# Side-chain changes in a minibinder against a Paenibacillaceae ATP-grasp protein

The target was an ATP-grasp domain-containing protein from Paenibacillaceae: MATISQGRQLASKWAKTAVLLSDSRVSGHIPESRIYNNESLQSMLNKYGSVVMKPVVGAGGRGVIKVSKTGNTYSFFYYQKRRTELSFVALTAHINQVRKKRRYLIQRTIHLATISGRPIDYRVKVQKIGAHWHFRALVGRLARPGLFVTNLCRGGTQLTAAQGIARSLSVKSVRTKKNEMKRITRICSQLLENKFPGITLLGFDYGIDRSGHIWIFEVNTRPQ

The starting design was a helical minibinder of 63 residues: SLKRRARRRVRREIRRYFRERGEDALSPFAVQLALLRRLQRESRSIGRRITDSDFDKVLSELL

Folding the sequences together gives this model.
């Protein structure tokens, strides 16, 4: 196996996202995202009704907040903590208690395809070996019952990607969706390598919505 | 060729691993390395040593 730990690390989600948004081959696979402030939060909630907030820098799944708007009130979800029927002022107070001084991203919520009501996502790992990007892993991750965010590193069930796609969409979709994720991954890896020389190891967190559209939720330079 | 024979053996053994343990079980790099080293020890009869490149290429194709 080639050297695994030699790749450049790039922790900022925003820096990686900006590169990918610049290319029309992949930009449509990135959920709309903004840097958190009160104006951006309100705008995104008015537009989408529900958003996911995550630290700009940090390991996937840590510090994730889900926020939704129902009529004129707001709901806040953080791990096991749930607050509903909040004013916007009360909502921002809860958000600030969690984030403190950390910069956060706001990302539109994507309604993932499910298996018996449980969301499923996918991890793709790739490594540059010589002149080419090689796939090292392609797995499905099924959320624990009752989880509503894409924080699947917290005790979900692992499946093959084929099983995840077949059971949440259709058997007919398996080859197509696997090939689409691989194609998107190759394009994104080349773009990131070109902008940030020295990146040789990447992990992509994908979701597939109920219509079959593939979404990139995160790109990591030290994937597990 | 001997290269093709080596890669056929790698393909068979990765497919066997997937059937017995699931594709997700081979996801950790340490597990991939352990499987490769086992294949290298067990495949001396092929007439060509299985290389890291043989494993990497076949795994990338099967995922």
């Amino acid at each position: 196996m080639a050297t695994i730990s030699q790749g450049r690390q790039l922790a900022s989600k925003w820096a990686k996202t900006a590169v990918l948004l610049s290319d029309s081959r992949v930009s449509g696979h990135i959920p709309e995202s903004r840097i958190y402030n009160n104006e951006s939060l309100q705008s995104m909630l008015n537009k989408y009704g529900s958003v996911v907030m995550k630290p700009v820098v940090g390991a996937g799944g840590r510090g994730v907040i889900k926020v939704s708007k129902t009529g004129n009130t707001y709901s806040f979800f953080y791990y096991q903590k749930r607050r509903t029927e909040l004013s916007f002022v009360a909502l921002t107070a809860h958000i600030n208690q969690v984030r403190k001084k950390r910069r956060y991203l706001i990302q539109r919520t994507i309604h993932l395809a499910t298996i018996s009501g449980r969301p499923i996502d996918y991890r793709v790992k790739v490594q540059k070996i010589g002149a080419h990007w090689h796939f090292r892993a392609l797995v499905g991750r099924l959320a624990r019952p009752g989880l509503f965010v894409t924080n699947l590193c917290r005790g979900g069930t692992q499946l093959t990607a084929a099983q995840g796609i077949a059971r949440s969409l259709s058997v007919k979709s398996v080859r197509t969706k696997k090939n689409e994720m691989k194609r998107i991954t190759r394009i994104c890896s080349q773009l990131l390598e070109n902008k940030f020389p020295g990146i040789t190891l990447l992990g992509f967190d994908y979701g597939i919505d109920r219509s079959g559209h593939i979404w990139i939720f995160e790109v990591n330079t030290r994937p597990q | 060729s001997l290269k093709r024979r080596a890669r056929r053996r790698v393909r068979r053994e990765i497919r066997r691993y997937f059937r017995e343990r699931g594709e997700d079980a081979l996801s950790p790099f340490a597990v991939q390395l352990a499987l490769l080293r086992r294949l290298q020890r067990e495949s001396r009869s092929i007439g060509r040593r299985i290389t890291d490149s043989d494993f990497d290429k076949v795994l990338s194709e099967l995922l």

The site centered on the target's beta strands, around Ile129, His134, Phe135, Arg136 and Val139, and extended to its loop residue Thr160, its helical Lys182 and its N-terminus. The binder met this mixture of hydrophobic and basic side chains with helices 2, 3 and 4 and its own C-terminus. Every structure and binding outcome described here was computed rather than measured.

## Step 1: Phe29Tyr

Phe29, in binder helix 3, rested against target Ile4, Arg136 and Leu201. Adding a hydroxyl to its ring was predicted to impair binding severely, and the variant could not be placed reliably on the target. A polar group may have been costly beside two aliphatic side chains. The starting design was kept.

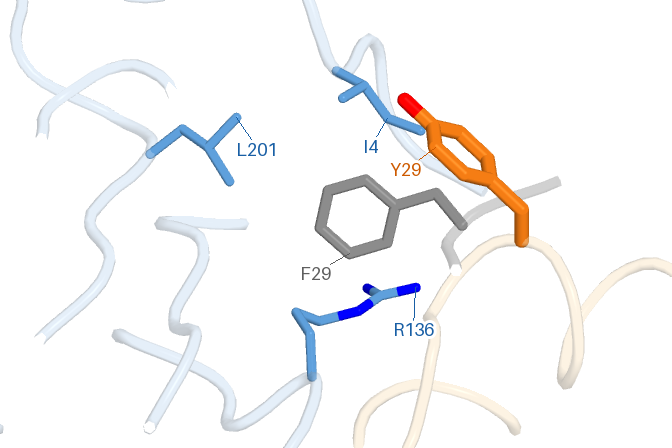
Phe29Tyr overlaid on the earlier pose near target Ile4, Arg136 and Leu201, with the old side chain gray, the new one orange and target residues blue. The close-ups each come from a single predicted structure, whose polar contacts are dashed; the text goes by what most predictions agree on, which may be fewer bonds.

## Step 2: Ser27Leu and Arg49Asp

Ser27, in binder helix 2, made a backbone hydrogen bond to target Lys125, while the binder's loop residue Arg49 had no lasting contact. Computed binding went down sharply with this pair, which was dropped. No dependable pose emerged, so the added bulk and the charge reversal both remained possible causes.

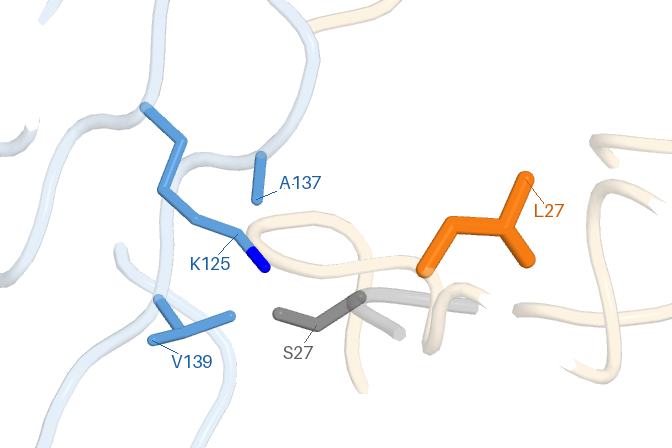
Ser27Leu superimposed on the earlier pose, with target Lys125, Ala137 and Val139.

## Step 3: Pro28Ser, Phe29Asp and Val58Leu

Binder Pro28 only grazed target Lys125, Phe29 lay on the patch around target Ile4, and binder Val58 had no regular partner. The calculation strongly disfavored the combination and left its placement uncertain. Putting a carboxylate on a largely hydrophobic patch was a plausible cost, as was losing the rigidity of proline. None of the changes was retained.

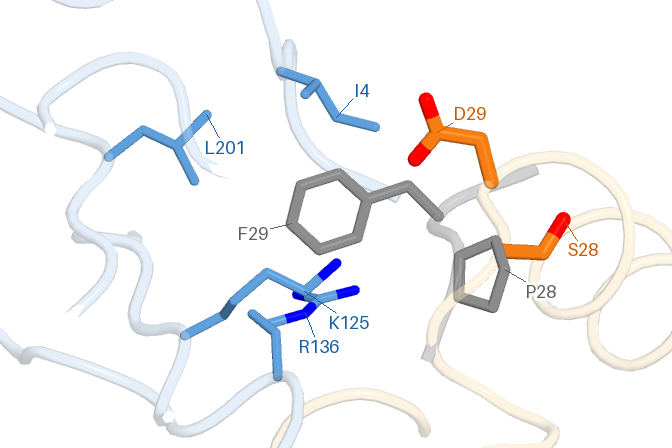
Phe29Asp and Pro28Ser mapped onto the earlier pose beside target Ile4, Lys125, Arg136 and Leu201.

## Step 4: Asp24Leu and Phe29Tyr

Binder Asp24, which touched target Val139, became leucine, and tyrosine again replaced the phenylalanine next to target Ile4, Arg136 and Leu201. Predicted affinity was lower than for the starting design, which stayed in place. The pose was unreliable, but the loss was smaller than with Phe29Tyr alone, perhaps because leucine suited a neighboring valine better than aspartate did.

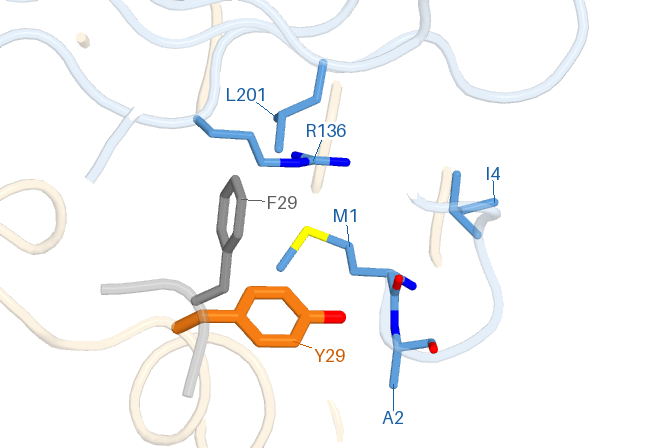
Phe29Tyr with target Met1, Ala2, Ile4, Arg136 and Leu201.

## Step 5: Leu33Phe

Leu33 of binder helix 3 leaned on target Met1. With phenylalanine there, computed binding fell steeply and no trustworthy complex was found, so leucine stayed. Both residues are hydrophobic, which suggested a problem with the size or shape of the ring.

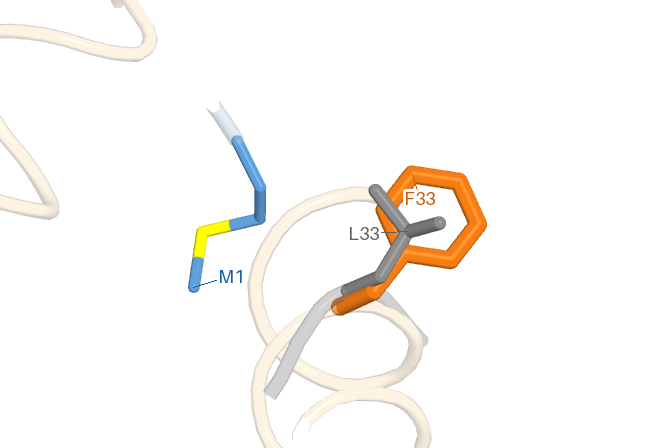
Leu33Phe placed on the earlier pose next to target Met1.

## Step 6: Ser27Gln and Leu59Glu

Binder Ser27 had its backbone bond to target Lys125, and Leu59 in helix 4 brushed target Phe135 and Arg136. The two changes were predicted to impair binding and were set aside. There was no clear pose to inspect, though glutamate may have removed useful hydrophobic surface without gaining a salt bridge in return.

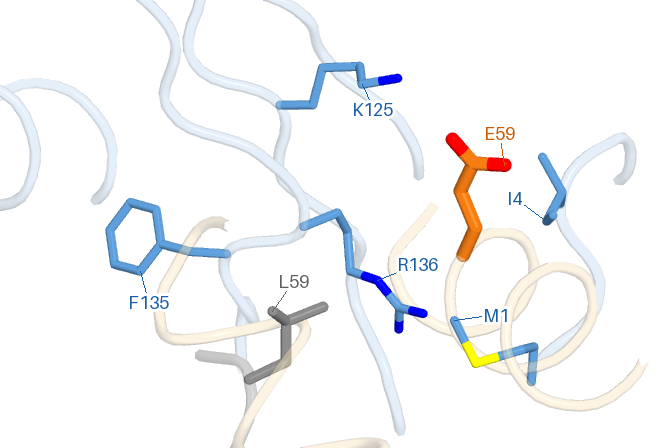
Leu59Glu overlaid on the earlier pose with target Met1, Ile4, Lys125, Phe135 and Arg136.

## Step 7: Glu23Val

Glu23, in binder helix 2, lay against target Thr160. Predicted affinity was much lower with valine, and the binder's position became uncertain. Valine is short, beta-branched and a poor helix former, so it might have lost reach or disturbed the helix. Glutamate was retained.

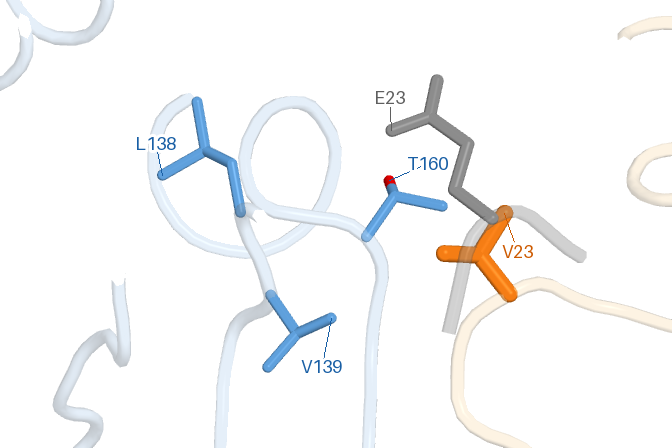
Glu23Val superimposed on the earlier pose near target Leu138, Val139 and Thr160.

## Step 8: Ser60Asp

Ser60 of binder helix 4 touched target His134 and hydrogen-bonded to the backbone of target Phe135. Aspartate was heavily disfavored by the calculation, gave no settled pose and was discarded. So close to a strand backbone, a larger, charged group probably had little room and a high cost for shedding water.

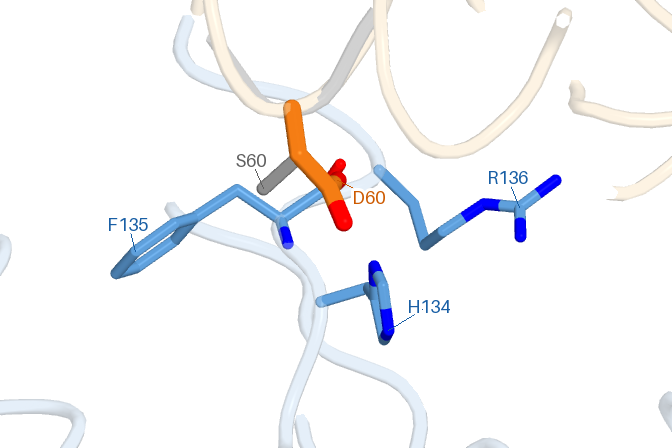
Ser60Asp mapped onto the earlier pose with target His134, Phe135 and Arg136.

## Step 9: Phe29Trp and Leu63Glu

This step enlarged the ring facing target Ile4, Arg136 and Leu201 and made the binder's terminal side chain acidic. Leu63 had contacted target Phe135, Arg136 and Ala137, with its backbone bonded to target Lys182. Computed binding went far down, and neither change was kept. Without a credible pose, crowding at binder position 29 could not be separated from lost hydrophobic contact at 63.

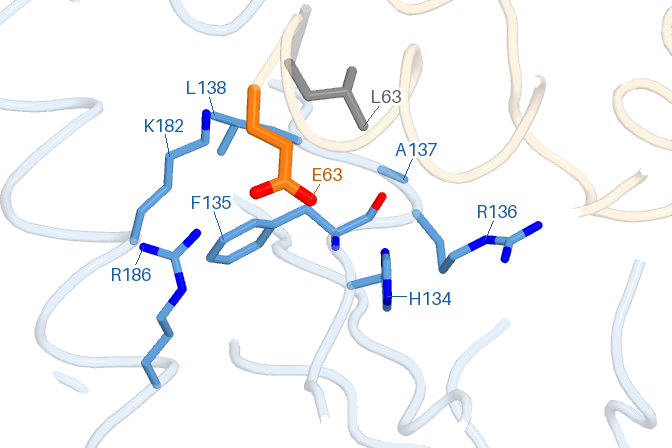
Leu63Glu on the earlier pose among target His134, Phe135, Arg136, Ala137, Leu138, Lys182 and Arg186.

## Step 10: Leu2Arg, Asp24Leu and Asp52Glu

In the binder, Leu2 had no stable contact, Asp24 touched target Val139, and Asp52 sat against target Met1 and hydrogen-bonded to its backbone. Predicted affinity was lower for the triple change, so it was dropped. The modelled complex was too uncertain to show which change was responsible.

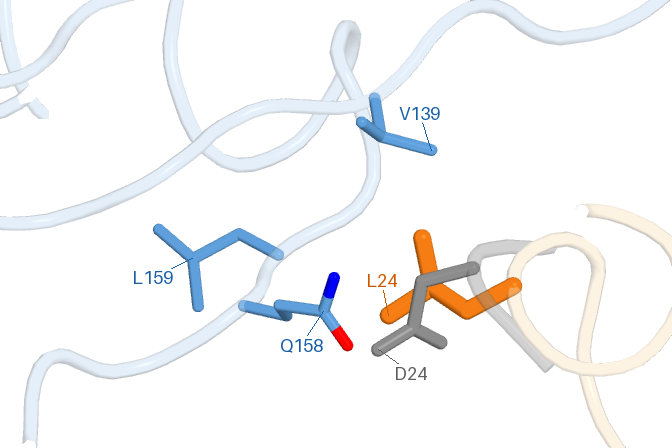
Asp24Leu with target Val139, Gln158 and Leu159.

## Step 11: Glu61Gln

Glu61, in binder helix 4, made only glancing contact with target Lys182. Replacing its acid with an amide was predicted to impair binding greatly, leaving no well-defined pose. So slight a contact did not explain the result, although longer-range attraction to the lysine may have mattered. Glutamate stayed.

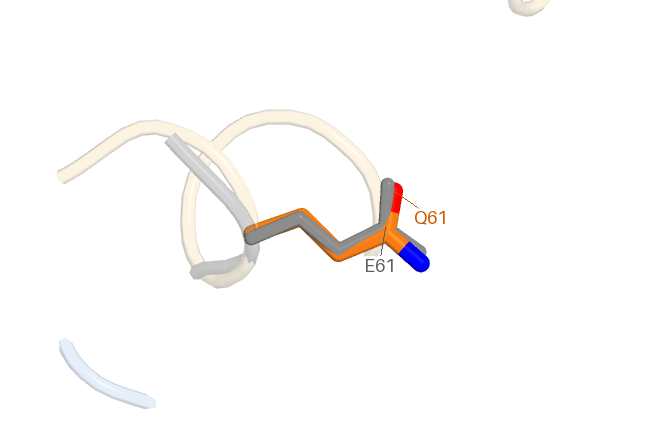
Glu61Gln overlaid on the earlier pose, with no target residue near enough to draw.

## Step 12: Ser27Asp, Phe29Leu and Gln32Phe

Binder Ser27 bonded to target Lys125, and Phe29 covered the patch around target Ile4. Binder Gln32 touched target Met1 and hydrogen-bonded to both the backbone and side chain of target Arg136. The calculation strongly disfavored this set and could not place it with confidence. Phenylalanine cannot make glutamine's side-chain hydrogen bonds, which was one possible cause among several. The starting design remained the best design so far.

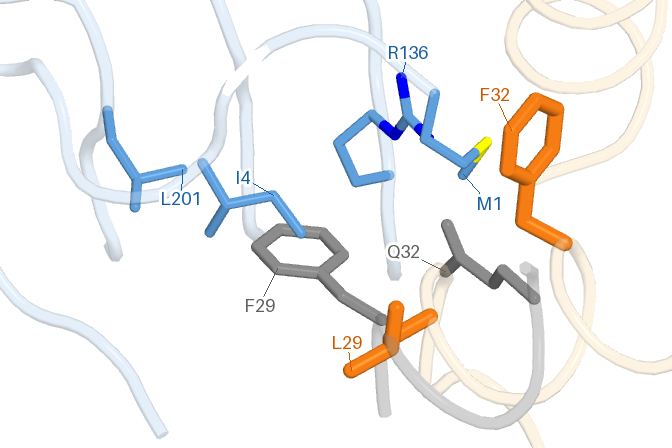
Phe29Leu and Gln32Phe superimposed on the earlier pose with target Met1, Ile4, Arg136 and Leu201.

## Step 13: Phe29Tyr and Asp56Tyr

Asp56, in binder helix 4, touched target Ile129 and formed a salt bridge with target Arg136. It became tyrosine, as did binder Phe29 beside target Ile4, Arg136 and Leu201. Computed binding went up, making this the best design so far.

Binder Tyr56 lay across target Ile129, His134 and Arg136, while Tyr29 kept only the arginine contact. Binder Asp24 gained target Thr160, and binder Lys57 took over from Ser60 against target His134. The bond from binder Ser27 to target Lys125 disappeared.

Since Phe29Tyr alone had been strongly disfavored, the gain pointed to Asp56Tyr. A broad ring covering several side chains apparently outweighed the salt bridge. Whether Tyr29 helped in this setting was unknown, because Tyr56 was never paired with Phe29.

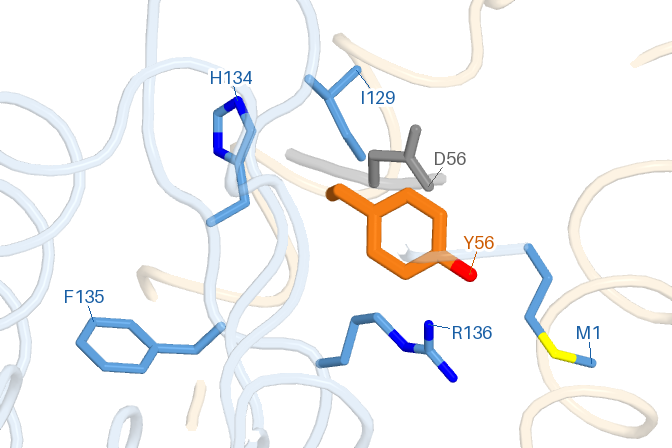
Asp56Tyr with target Met1, Ile129, His134, Phe135 and Arg136.

## Step 14: Asp24Leu, Asp52Leu and Ser53Glu

In the updated binder, Asp24 touched target Thr160, Asp52 no longer had a steady partner, and Ser53 skimmed target Ile129 and His134. Together the three changes were predicted to improve binding, and all were carried forward.

The pose shifted, with binder Leu52 and Glu53 both settling against target Ile129. Binder Leu24 had no consistent contact, but nearby Glu23 met target Thr160 and binder Leu26 reached target Val139 and Leu159. Binder Leu63 lost target Ala137. Leucine and the methylene groups of glutamate may have covered the isoleucine better than their short predecessors, although no single change could be credited.

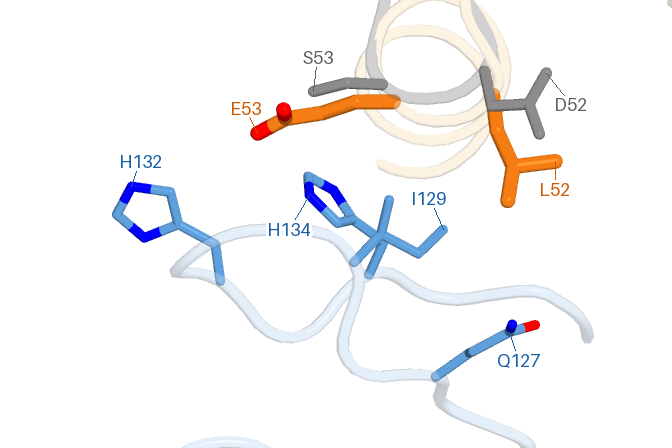
Ser53Glu and Asp52Leu with target Gln127, Ile129, His132 and His134.

## Step 15: Tyr56Phe

This change removed the hydroxyl from the binder ring spanning target Ile129, His134 and Arg136. Predicted affinity was lower, so tyrosine was kept.

Phenylalanine still touched target Ile129 and Arg136 but lost His134, and renewed contact between binder Leu63 and target Ala137 did not compensate. The hydroxyl probably gave the ring reach toward the histidine, though no hydrogen bond was identified there.

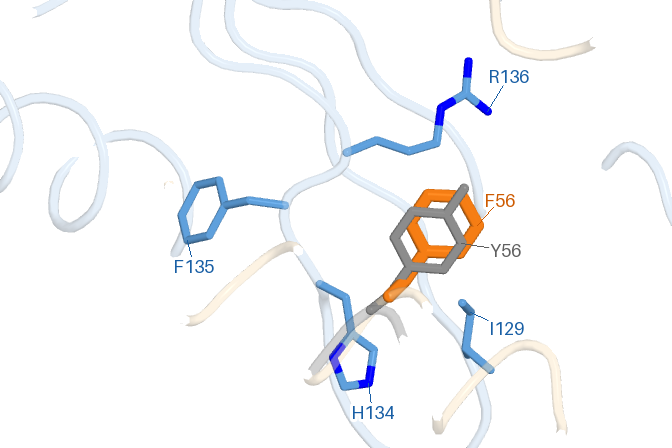
Tyr56Phe beside target Ile129, His134, Phe135 and Arg136.

## Step 16: Arg9Leu

Arg9 sat in binder helix 1 and had no persistent contact with the target. With leucine in its place, computed binding rose sharply, and the variant became the best design so far.

Leu9 did not engage the target either, but the contacts of helix 2 changed. Binder Leu24 now rested on target Val139, Gln158 and Leu159, while binder Leu26 left target Val139, Leu159 and Thr160. The effect seemed indirect: leucine may have improved packing within the binder or eased repulsion in its arginine-rich first helix. The contacts alone could not establish the cause.

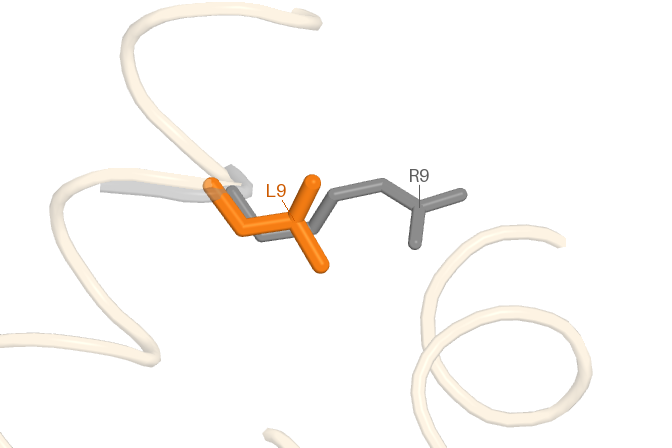
Arg9Leu, with no target residue close enough to be shown.

## Step 17: Glu23Tyr, Gln32His and Leu63Phe

Binder Glu23 touched target Thr160, and binder Gln32 hydrogen-bonded to the backbone of target Arg136. The terminal Leu63 lay on target Phe135 and Ala137, with backbone bonds to target Lys178 and Lys182. Introducing rings at all three positions was strongly disfavored by the calculation, and none was retained.

Tyr23 preserved the threonine contact, while His32 touched the arginine without the hydrogen bond. Phe63 spread over target Phe135 through Leu138 but lost the bond to Lys178. Elsewhere, binder Leu24 lost target Val139, binder Leu59 lost target Arg136, and binder Ser60 lost its backbone bond to target Lys182. Wider contact at the terminus apparently did not repay these losses, though the three changes were not tested separately.

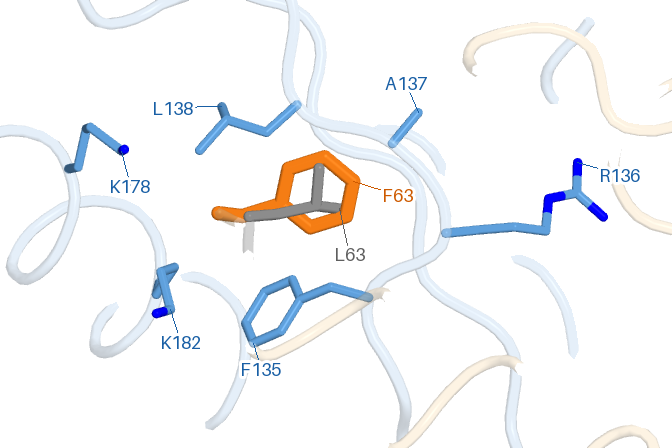
Leu63Phe with target Phe135, Arg136, Ala137, Leu138, Lys178 and Lys182.

## Step 18: Ser60Leu

Binder Ser60 nestled against target Phe135 and hydrogen-bonded to that residue's backbone, while its own backbone bonded to target Lys182. Leucine was predicted to impair binding severely, produced no reliable pose and was dropped. With aspartate also disfavored here, the likeliest reading was that this spot needed a small side chain able to hydrogen-bond to the strand.

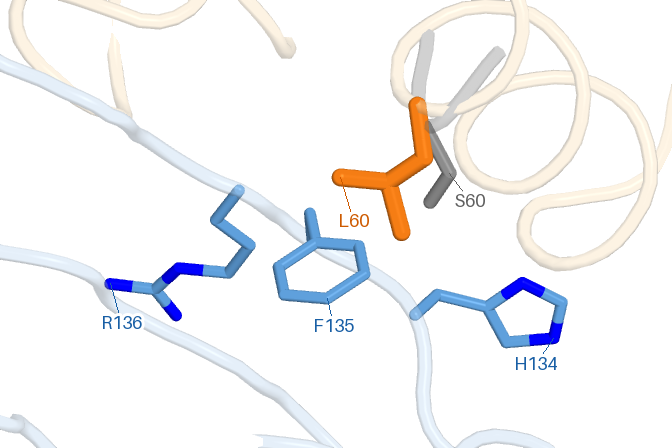
Ser60Leu overlaid on the earlier pose near target His134, Phe135 and Arg136.

## The best design and what the predictions favored

The best design overall came from step 16, with much higher predicted affinity than the start and a confidently modelled interface. It carried Arg9Leu, Asp24Leu, Phe29Tyr, Asp52Leu, Ser53Glu and Asp56Tyr.

Its sequence was: SLKRRARRLVRREIRRYFRERGELALSPYAVQLALLRRLQRESRSIGRRITLEDFYKVLSELL

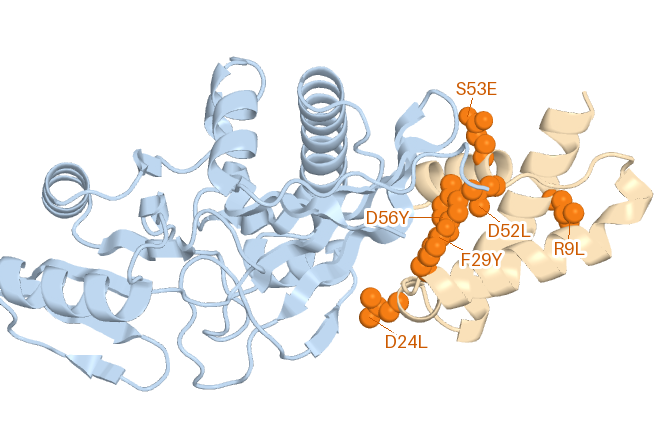
The whole final complex, with the target pale blue, the binder pale orange and side chains that differ from the start as orange spheres.

The predictions favored a binder that laid helix 4 along the target's strands. Tyrosine at binder position 56, spanning target Ile129, His134 and Arg136, was preferred to aspartate or phenylalanine. Around it, binder Leu52 and Glu53 covered the isoleucine, Lys57 met the histidine, and Tyr29 and Leu59 met the arginine. In helix 2, Leu24 covered target Val139 and Gln158 through Thr160, with binder Glu23 alongside. Away from the interface, leucine was strongly favored over arginine at binder position 9.

The favored design also kept its polar anchors: a small Ser60 and the amide of Gln32 bonded to the backbone of target Phe135 and Arg136, respectively, and the backbone of binder Leu63 bonded to target Lys178 and Lys182. The clearest things to avoid were bulk or negative charge at binder position 60 and, at least in the starting design, Glu23Val, Leu33Phe, Glu61Gln or Phe29Tyr on its own. Replacements of binder Ser27, Gln32, Leu59 and Leu63 were disfavored too, but were tested only in combinations, so the computed case for keeping each was less certain.